# Learning from mutations in a minibinder against a Pseudomonas protein

The target is a tetratricopeptide repeat protein from Pseudomonas.

Target sequence: MACYPVDADIAAYNDLGFYFAEGGEQHLWAMQIYEKLLDLAPGRIPLQLNVADSLWALGQHDDAKSHYAIYRDAMLTKAPANRIPDRVQLRLK

Starting binder: MDQSEFESLSKKDKKVVRRKSRDMINLFRVAEDFVKEQNIKLSKSELLEVMSKLDFKEINNLDEEDFKEKYPDDAIKEFLKKVLSQ

Here is the predicted structure of the unmutated complex.
């Protein structure tokens, strides 16, 4: 990975990506951060939801579904299903 | 943090997260505007690499007053001048 700053604090960079995405129109910035994080920590559960949400907002629904499925499966092994946002199952249909 | 965790926060905690989001977006907007004003062409990935020399963990933990004191627009511009002159 050519951009080594994300290695220093994956959690902090995940939050940075979320901050861009929370503003709505900043999904392209968010995806720049998320793509690097997926190379480093693909199993990070919050990352998968955030990636899926940004891909969905960008209209890339099939790619988003792949990440929603990863998130759903991980959450089902670690947390009650009622903590999974309704949009995850709806968008996987 | 993910959207599910954000949605579970209290109204007060959501306001804190939204302030941090606004502050971080503005930080990058000032940086983008400055490099454009200097006729420096950087991709989003390249600007992210430069900006990541900042301590994002520290920034994420600053309260509003400390952030305004430490990261005003001019501080970011001076940081970019220093880093990009090398």
């Amino acid at each position: 990975m050519a951009c080594y700053p994300v290695d220093a604090d994956i959690a902090a960079y995940n939050d940075l990506g979320f901050y861009f995405a929370e503003g709505g129109e900043q999904h392209l910035w968010a995806m720049q951060i998320y793509e690097k994080l997926l190379d480093l920590a693909p199993g990070r559960i919050p990352l998968q939801l955030n990636v899926a949400d940004s891909l969905w907002a960008l209209g890339q629904h099939d790619d988003a579904k792949s990440h929603y499925a990863i998130y759903r499966d991980a959450m089902l092994t670690k947390a009650p299903a009622n903590r999974i946002p309704d949009r995850v199952q709806l968008r996987l249909k | 943090m993910d959207q599910s965790e954000f949605e579970s926060l209290s109204k007060k905690d959501k306001k804190v997260v939204r302030r941090k989001s606004r502050d971080m977006i503005n930080l990058f907007r000032v940086a983008e505007d400055f490099v454009k004003e200097q006729n420096i062409k950087l991709s989003k990935s390249e600007l992210l690499e430069v900006m990541s020399k900042l301590d994002f963990k520290e920034i994420n933990n600053l309260d509003e007053e400390d952030f305004k004191e430490k990261y005003p627009d001019d501080a970011i511009k001076e940081f970019l001048k220093k880093v990009l002159s090398q």

Nothing here was measured: all structures and effects on binding are model predictions.

## Trial 1: K44F/K53Y

After K44F/K53Y, does the binder hold the target more or less avidly? More avidly, the prediction suggests, and the pair becomes the running best.

In the binder's third helix, Lys44 lies against the target's Trp29 and Gln32. Phe44 keeps both and adds Phe20, although binder Leu47 loses touch with Trp29. Position 53 makes no steady contact as either residue. A ring plausibly suits this aromatic patch better than a charge, but the trial cannot separate the two mutations.

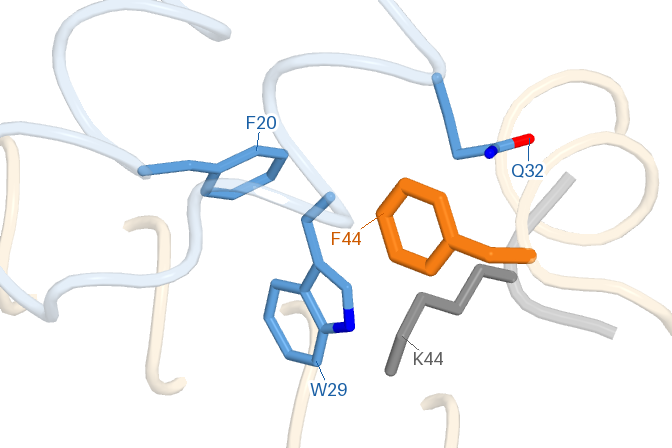
K44F beside target Phe20, Trp29 and Gln32, with the old side chain gray, the new one orange and target residues blue. Throughout, dashed lines are the polar contacts of just the one model drawn; only those that persist from model to model count as bonds in the text.

## Trial 2: F28N

What is the predicted binding outcome of F28N? A reduction, so Phe28 stays.

From the binder's second helix, Phe28 reaches the target's Leu16, Phe20 and Trp29. The smaller, polar asparagine gives up Leu16, and other contacts lapse, including that of binder Phe44 with Phe20. This oily surface probably needs a large hydrophobic partner.

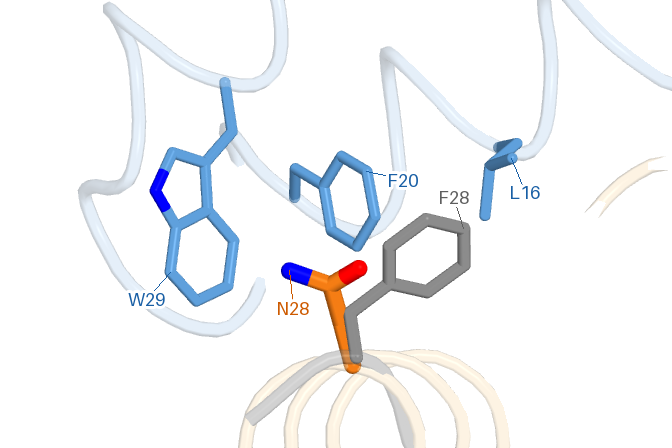
F28N with target Leu16, Phe20 and Trp29.

## Trial 3: S21Y

Can the S21Y variant out-bind the running best? No, it is predicted to fall short and is set aside.

Binder Ser21, in the second helix, hydrogen-bonds to the backbone of target Tyr19 and Gly23. Tyrosine trades those bonds for broader contact with Phe18, Tyr19, Glu22 and Gly23. Meanwhile the binder's first helix loses contacts, including the salt bridge from Glu7 to target Arg87. The rigid ring may fit only by displacing other parts of the binder.

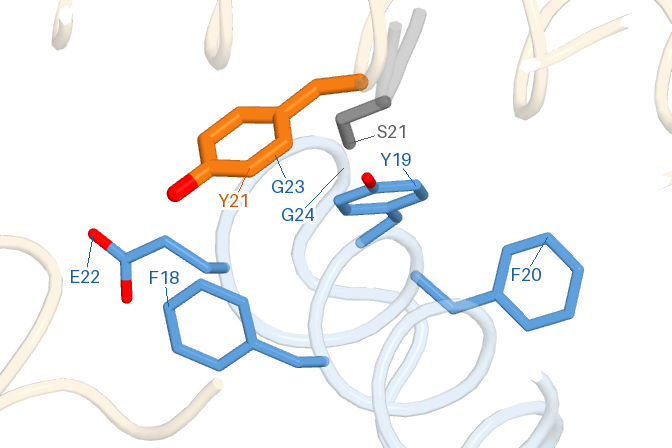
S21Y with target Phe18, Tyr19, Glu22 and Gly23.

## Trial 4: I25R

Is the I25R variant expected to keep, gain or lose binding? It is likely to gain, and it becomes the running best.

One turn further along the second helix, Ile25 touches target Phe20 and Gly23. Arginine keeps Phe20, reaches Glu25 and Gln26, forms a salt bridge with Glu22 and hydrogen-bonds to the backbone of Tyr19 and Glu22. Binder Ser21 loses its backbone bonds, but a long, positive side chain beside an acidic residue seems to more than compensate.

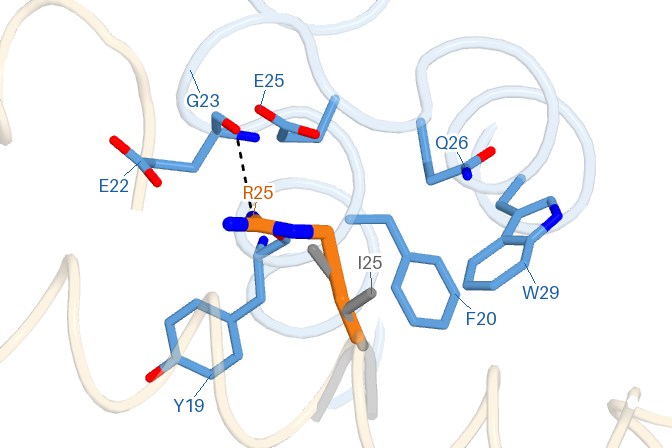
I25R with target Tyr19, Phe20, Glu22, Glu25 and Gln26.

## Trial 5: F44P

With F44P, is binding more or less avid? Less avid, by prediction, so Phe44 is kept.

Proline touches only the target's Trp29, abandoning Phe20 and Gln32, and binder Arg18 loses its salt bridge with target Glu22. Proline's short reach is a likely cause, and its constrained backbone may also disturb the third helix.

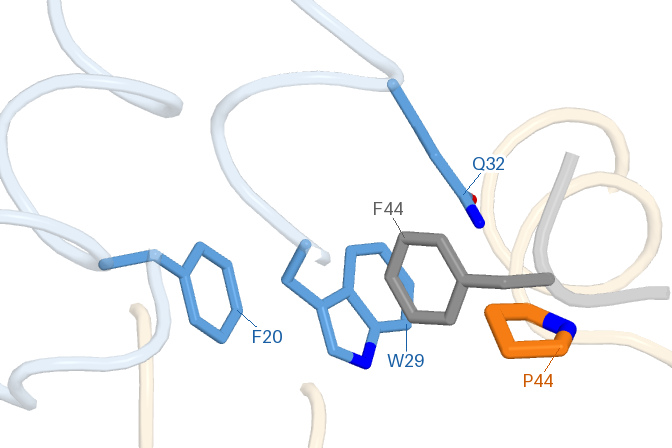
F44P with target Phe20, Trp29 and Gln32.

## Trial 6: K20R

What does K20R do to predicted binding? It brings no meaningful shift, and Lys20 remains.

This lysine in the binder's second helix only grazes target Tyr19. Arginine rests against the ring more fully, while binder Arg18 loses some contact with target Glu22. The two long, positive side chains appear interchangeable here.

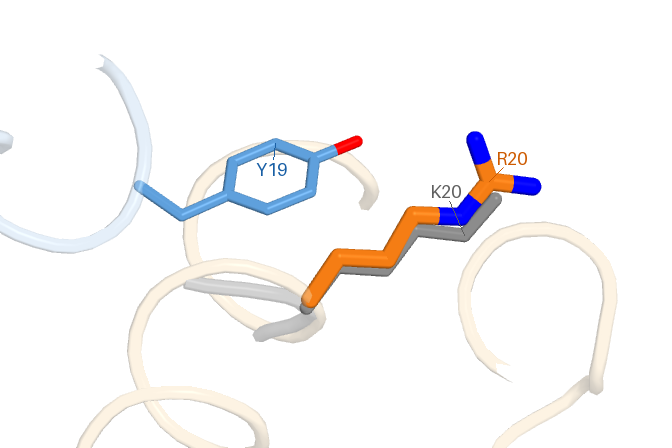
K20R beside target Tyr19.

## Trial 7: D55E

Can D55E outdo the running best? No, the prediction is a tie, and the mutation is dropped.

Position 55 lies in a binder loop, and neither aspartate nor glutamate touches the target steadily. Lengthening the side chain while keeping its charge presumably offers the target nothing new.

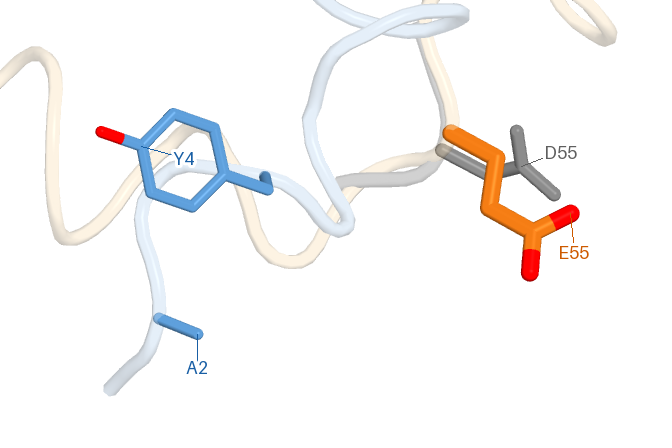
D55E with target Ala2 and Tyr4.

## Trial 8: R25L

Should we expect R25L to keep, gain or lose binding? It is likely to lose, so Arg25 stays.

Leucine meets the target's Phe20, Gly23, Gln26 and Trp29, and binder Ser21 recovers its backbone hydrogen bonds. Yet leucine cannot supply arginine's own hydrogen bonds or its salt bridge with target Glu22. In this setting, those polar links seem worth more than the added hydrophobic contact.

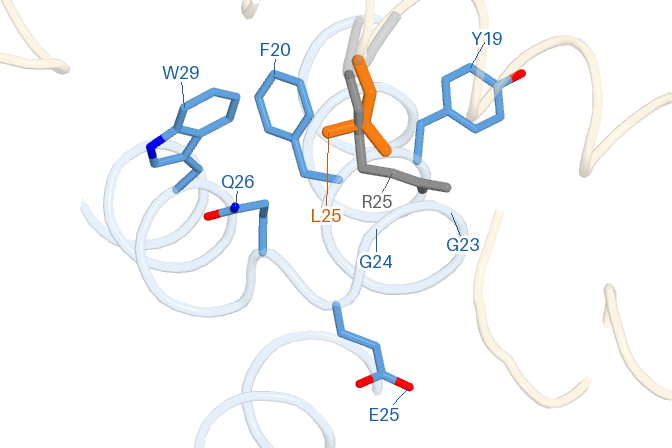
R25L with target Phe20, Gly23, Gln26 and Trp29.

## Trial 9: Q3G

After Q3G, does the binder grip more or less avidly? More avidly, the model suggests, making this the running best.

In the binder's first helix, Gln3 touches target Phe18 and Arg87, and its backbone hydrogen-bonds to Asn50. Glycine keeps only that bond. Lost contacts do not explain a gain, though a more flexible backbone might let the binder's N-terminus settle more comfortably.

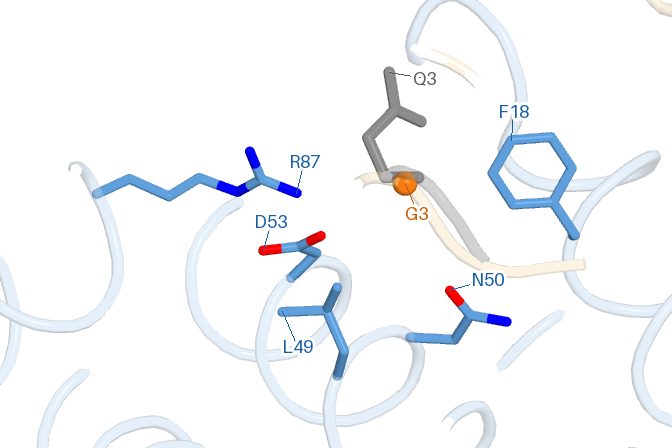
Q3G with target Phe18, Asn50 and Arg87.

## Trial 10: R25M

What is the computed outcome of R25M? A reduction in binding, and the running best is unchanged.

Methionine lies against the target's Phe20, Gly24, Gln26 and Trp29. Like leucine, it forfeits the Glu22 salt bridge and the backbone hydrogen bonds, and binder Ser21 also loses touch with Glu22. With serine at 21, hydrophobic contact again seems a poor exchange for arginine's polar links.

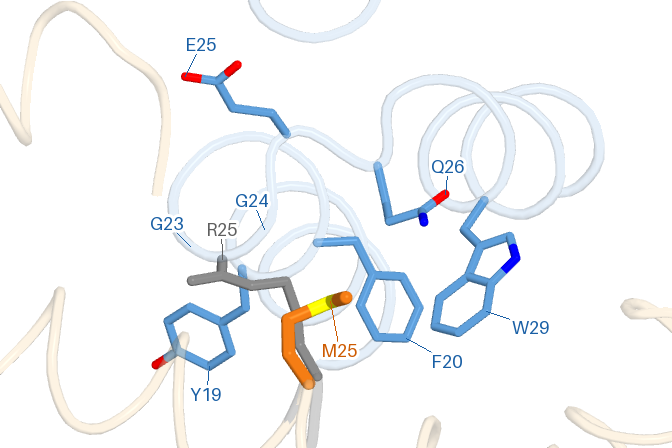
R25M with target Phe20, Gly24, Gln26 and Trp29.

## Trial 11: S4A/S21M/R25M/E49D

Can S4A/S21M/R25M/E49D out-bind the running best? Yes, it is predicted to, and all four mutations are carried forward.

Binder Ala4 touches target Pro85, as serine did. In the third helix, Asp49 gives up glutamate's faint contact with target Lys36. Met21 extends serine's contact with target Tyr19 and Glu22 to Phe18 and Gly23, while Met25 exchanges arginine's polar links for a surface of Phe20, Gly24 and Trp29. Binder Phe6 also regains target Glu22, and the backbone of binder Ser45 bonds to target Gln32.

R25M alone was unfavorable, so its company matters. Met21 touches the same residues that Tyr21 did, perhaps fitting better because it can bend, and the methionines may form one continuous hydrophobic face. Still, no single mutation can be credited.

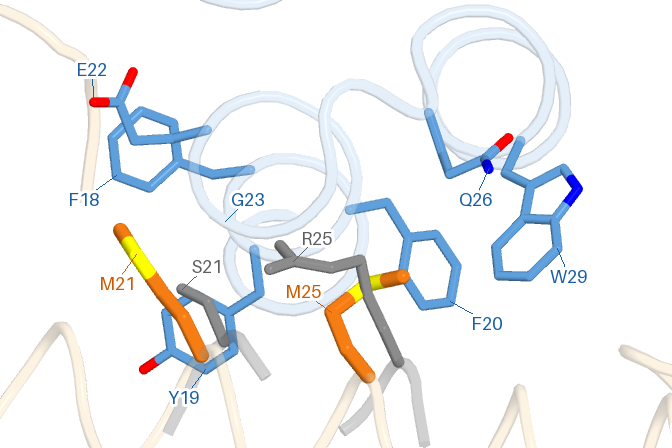
R25M and S21M with target Phe18, Tyr19, Phe20, Glu22, Gly23 and Trp29.

## Trial 12: N26Q

Is N26Q expected to keep, gain or lose binding? It is likely to keep it, and the mutation is not adopted.

Neither amide at this position in the binder's second helix has a steady target contact. Binder Arg18 regains its salt bridge with target Glu22 without evident benefit, suggesting that this bridge counts for little.

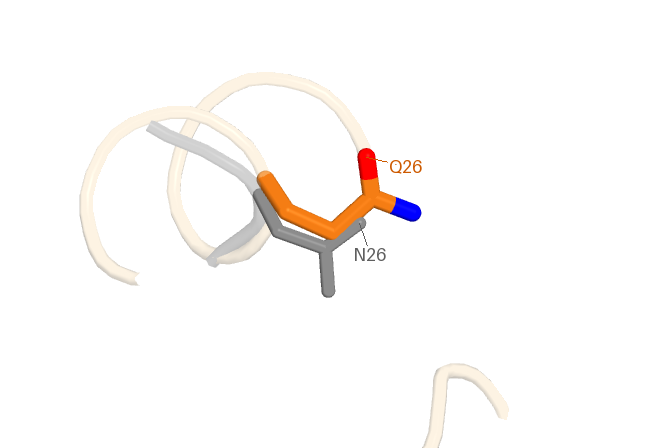
N26Q, with no target residue near enough to draw.

## Trial 13: E7R/F44Y/D49N/F56W

After E7R/F44Y/D49N/F56W, is the target bound more or less avidly? Less avidly, the prediction says, and none of the four is kept.

Reversing the charge at binder position 7 swaps a salt bridge with target Arg87 for one with Glu22. Tyr44 holds target Trp29 and Gln32 but loses Phe20. Asn49 gains a hydrogen bond to target Lys36, and Trp56, in the fourth helix, touches target Tyr13 and Leu16 as phenylalanine did. Binder Gly3 also loses its bond to target Asn50. A loosened N-terminal region could be responsible, but the blame cannot be assigned.

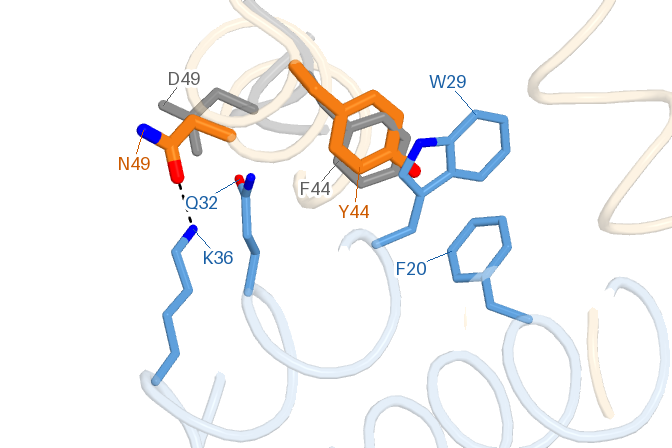
F44Y and D49N with target Phe20, Trp29, Gln32 and Lys36.

## Trial 14: D2N

How does predicted binding respond to D2N? There is no meaningful shift, so Asp2 stays.

In the binder's N-terminal loop, both residues rest against target Pro46 and Leu49. Asparagine adds a hydrogen bond to the Pro46 backbone, and binder Arg18 again bridges to target Glu22. Such bonds may do little more than replace bonds to water.

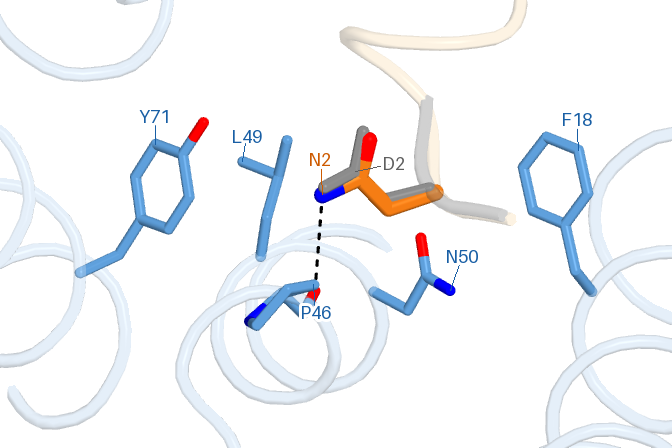
D2N with target Pro46 and Leu49.

## Trial 15: D23Q

Can D23Q out-bind the running best? Yes, according to the prediction, and it takes over that role.

Neither residue at this second-helix position touches the target steadily. Elsewhere, binder Met25 gains target Gln26, binder Ser45 switches its hydrogen bond from target Gln32 to Lys36, and binder Asn60 lets go of target Tyr19. These shifts do not clearly explain the gain. Glutamine favors helices more than aspartate does, and it removes a negative charge facing a net acidic target, so the benefit may be indirect.

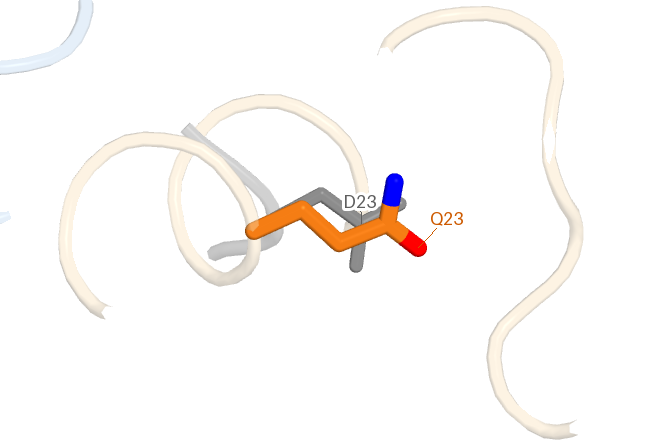
D23Q, with no target residue near enough to draw.

## Trial 16: F44M

Would F44M be expected to keep, gain or lose binding? It is likely to keep it, which leaves Phe44 in place.

Methionine retains target Trp29 and Gln32 but misses Phe20, and binder Met25 loses target Gln26. The tie suggests that neither an aromatic ring nor the Phe20 contact is essential at position 44, provided the side chain is long and hydrophobic.

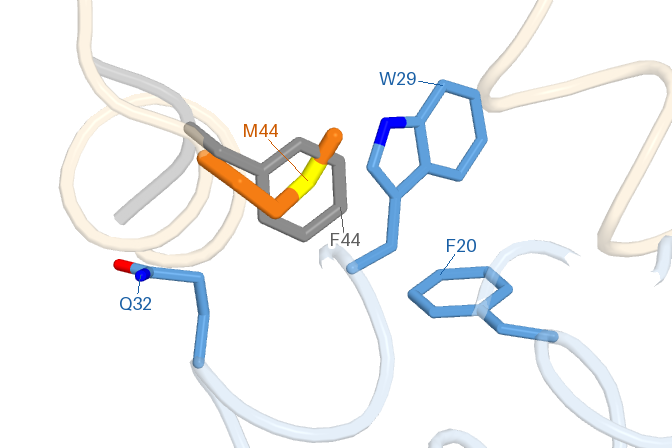
F44M with target Phe20, Trp29 and Gln32.

## Trial 17: E32L

After E32L, is binding more or less avid? Apparently neither; predicted binding looks unchanged, and Glu32 is retained.

Glutamate and leucine both touch target Trp29 from the binder's second helix, and no other contact changes. Glutamate's carbon stem may already supply what this spot can use.

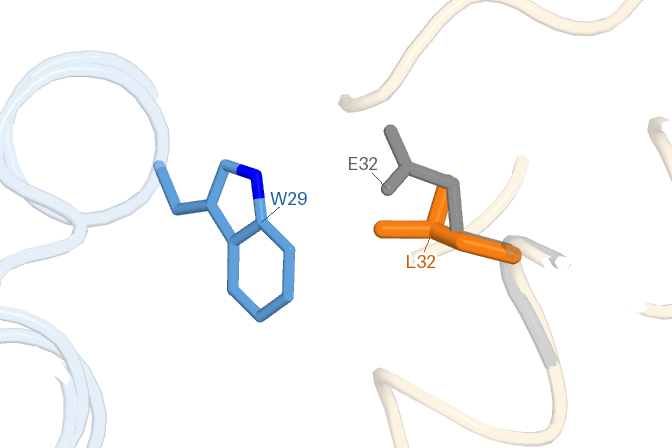
E32L beside target Trp29.

## Trial 18: F44N

What binding outcome is computed for F44N? A reduction, so Phe44 stays.

Like proline, asparagine reaches only target Trp29. Binder Met25 and Glu32 lose that tryptophan and binder Ser45 loses target Lys36, which new contacts from binder Leu47, Lys57 and Asn60 apparently fail to offset. Position 44 seems to need enough hydrophobic bulk to span Trp29 and Gln32.

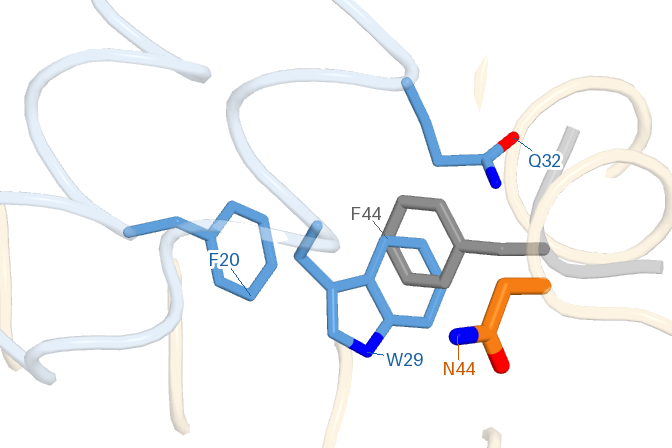
F44N with target Phe20, Trp29 and Gln32.

## Trial 19: K20V

Can the K20V variant out-bind the running best? No, it is predicted to fall far short and is discarded.

Binder Lys20 lies against target Tyr19, but with valine the model cannot place the binder reliably, so there are no new contacts to compare. Since arginine was tolerated, length or positive charge may matter, and valine's branched shape also suits helices poorly. The Tyr19 contact alone hardly explains so large a drop.

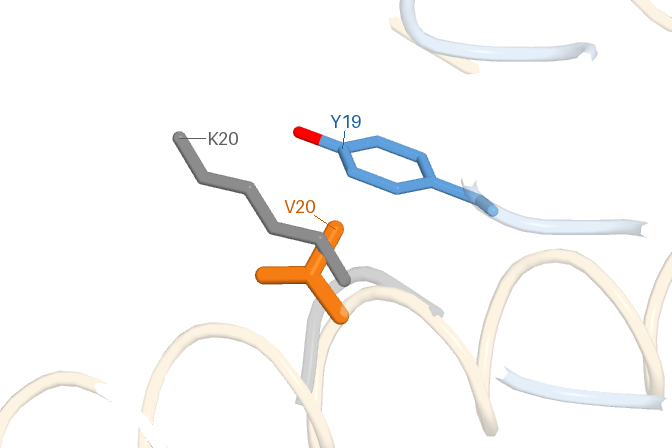
K20V beside target Tyr19.

## The resulting design

The best design overall comes from trial 15 and carries Q3G/S4A/S21M/D23Q/I25M/K44F/E49D/K53Y. It is predicted to bind far better than the starting binder, with a confidently modelled interface.

Final binder: MDGAEFESLSKKDKKVVRRKMRQMMNLFRVAEDFVKEQNIKLSFSELLDVMSYLDFKEINNLDEEDFKEKYPDDAIKEFLKKVLSQ

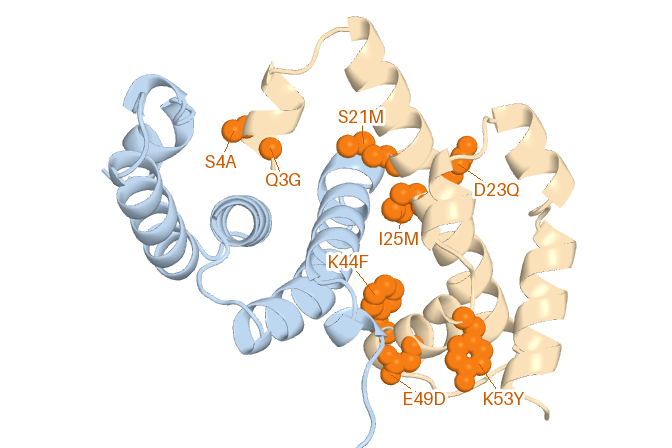
The whole final complex, with the target pale blue, the binder pale orange and side chains that differ from the start as orange spheres.

## What this target wants

The predictions favor hydrophobic cover for the target's Leu16, Phe18, Tyr19, Phe20 and Trp29. Binder Met21, Met24, Met25, Phe28 and Phe44 supply much of it, with Leu48 and Phe56 extending it to target Tyr13. Position 28 prefers phenylalanine to asparagine, and 44 accepts phenylalanine or methionine. With serine at 21, position 25 does best as an arginine reaching target Glu22; methionine there is favored only in the combination that includes Met21.

At the binder's N-terminus, the favored design keeps backbone hydrogen bonds from Met1 and Gly3 to the target, including Asn50, and pairs Glu7 with target Arg87. The predictions also favor lysine or arginine at 20 and glutamine over aspartate at 23, while the swaps tried at 2, 26, 32 and 55 make little difference.

They argue against asparagine at 28 or 44, proline at 44, tyrosine at 21, a lone hydrophobic replacement for Arg25 and, most strongly, valine at 20.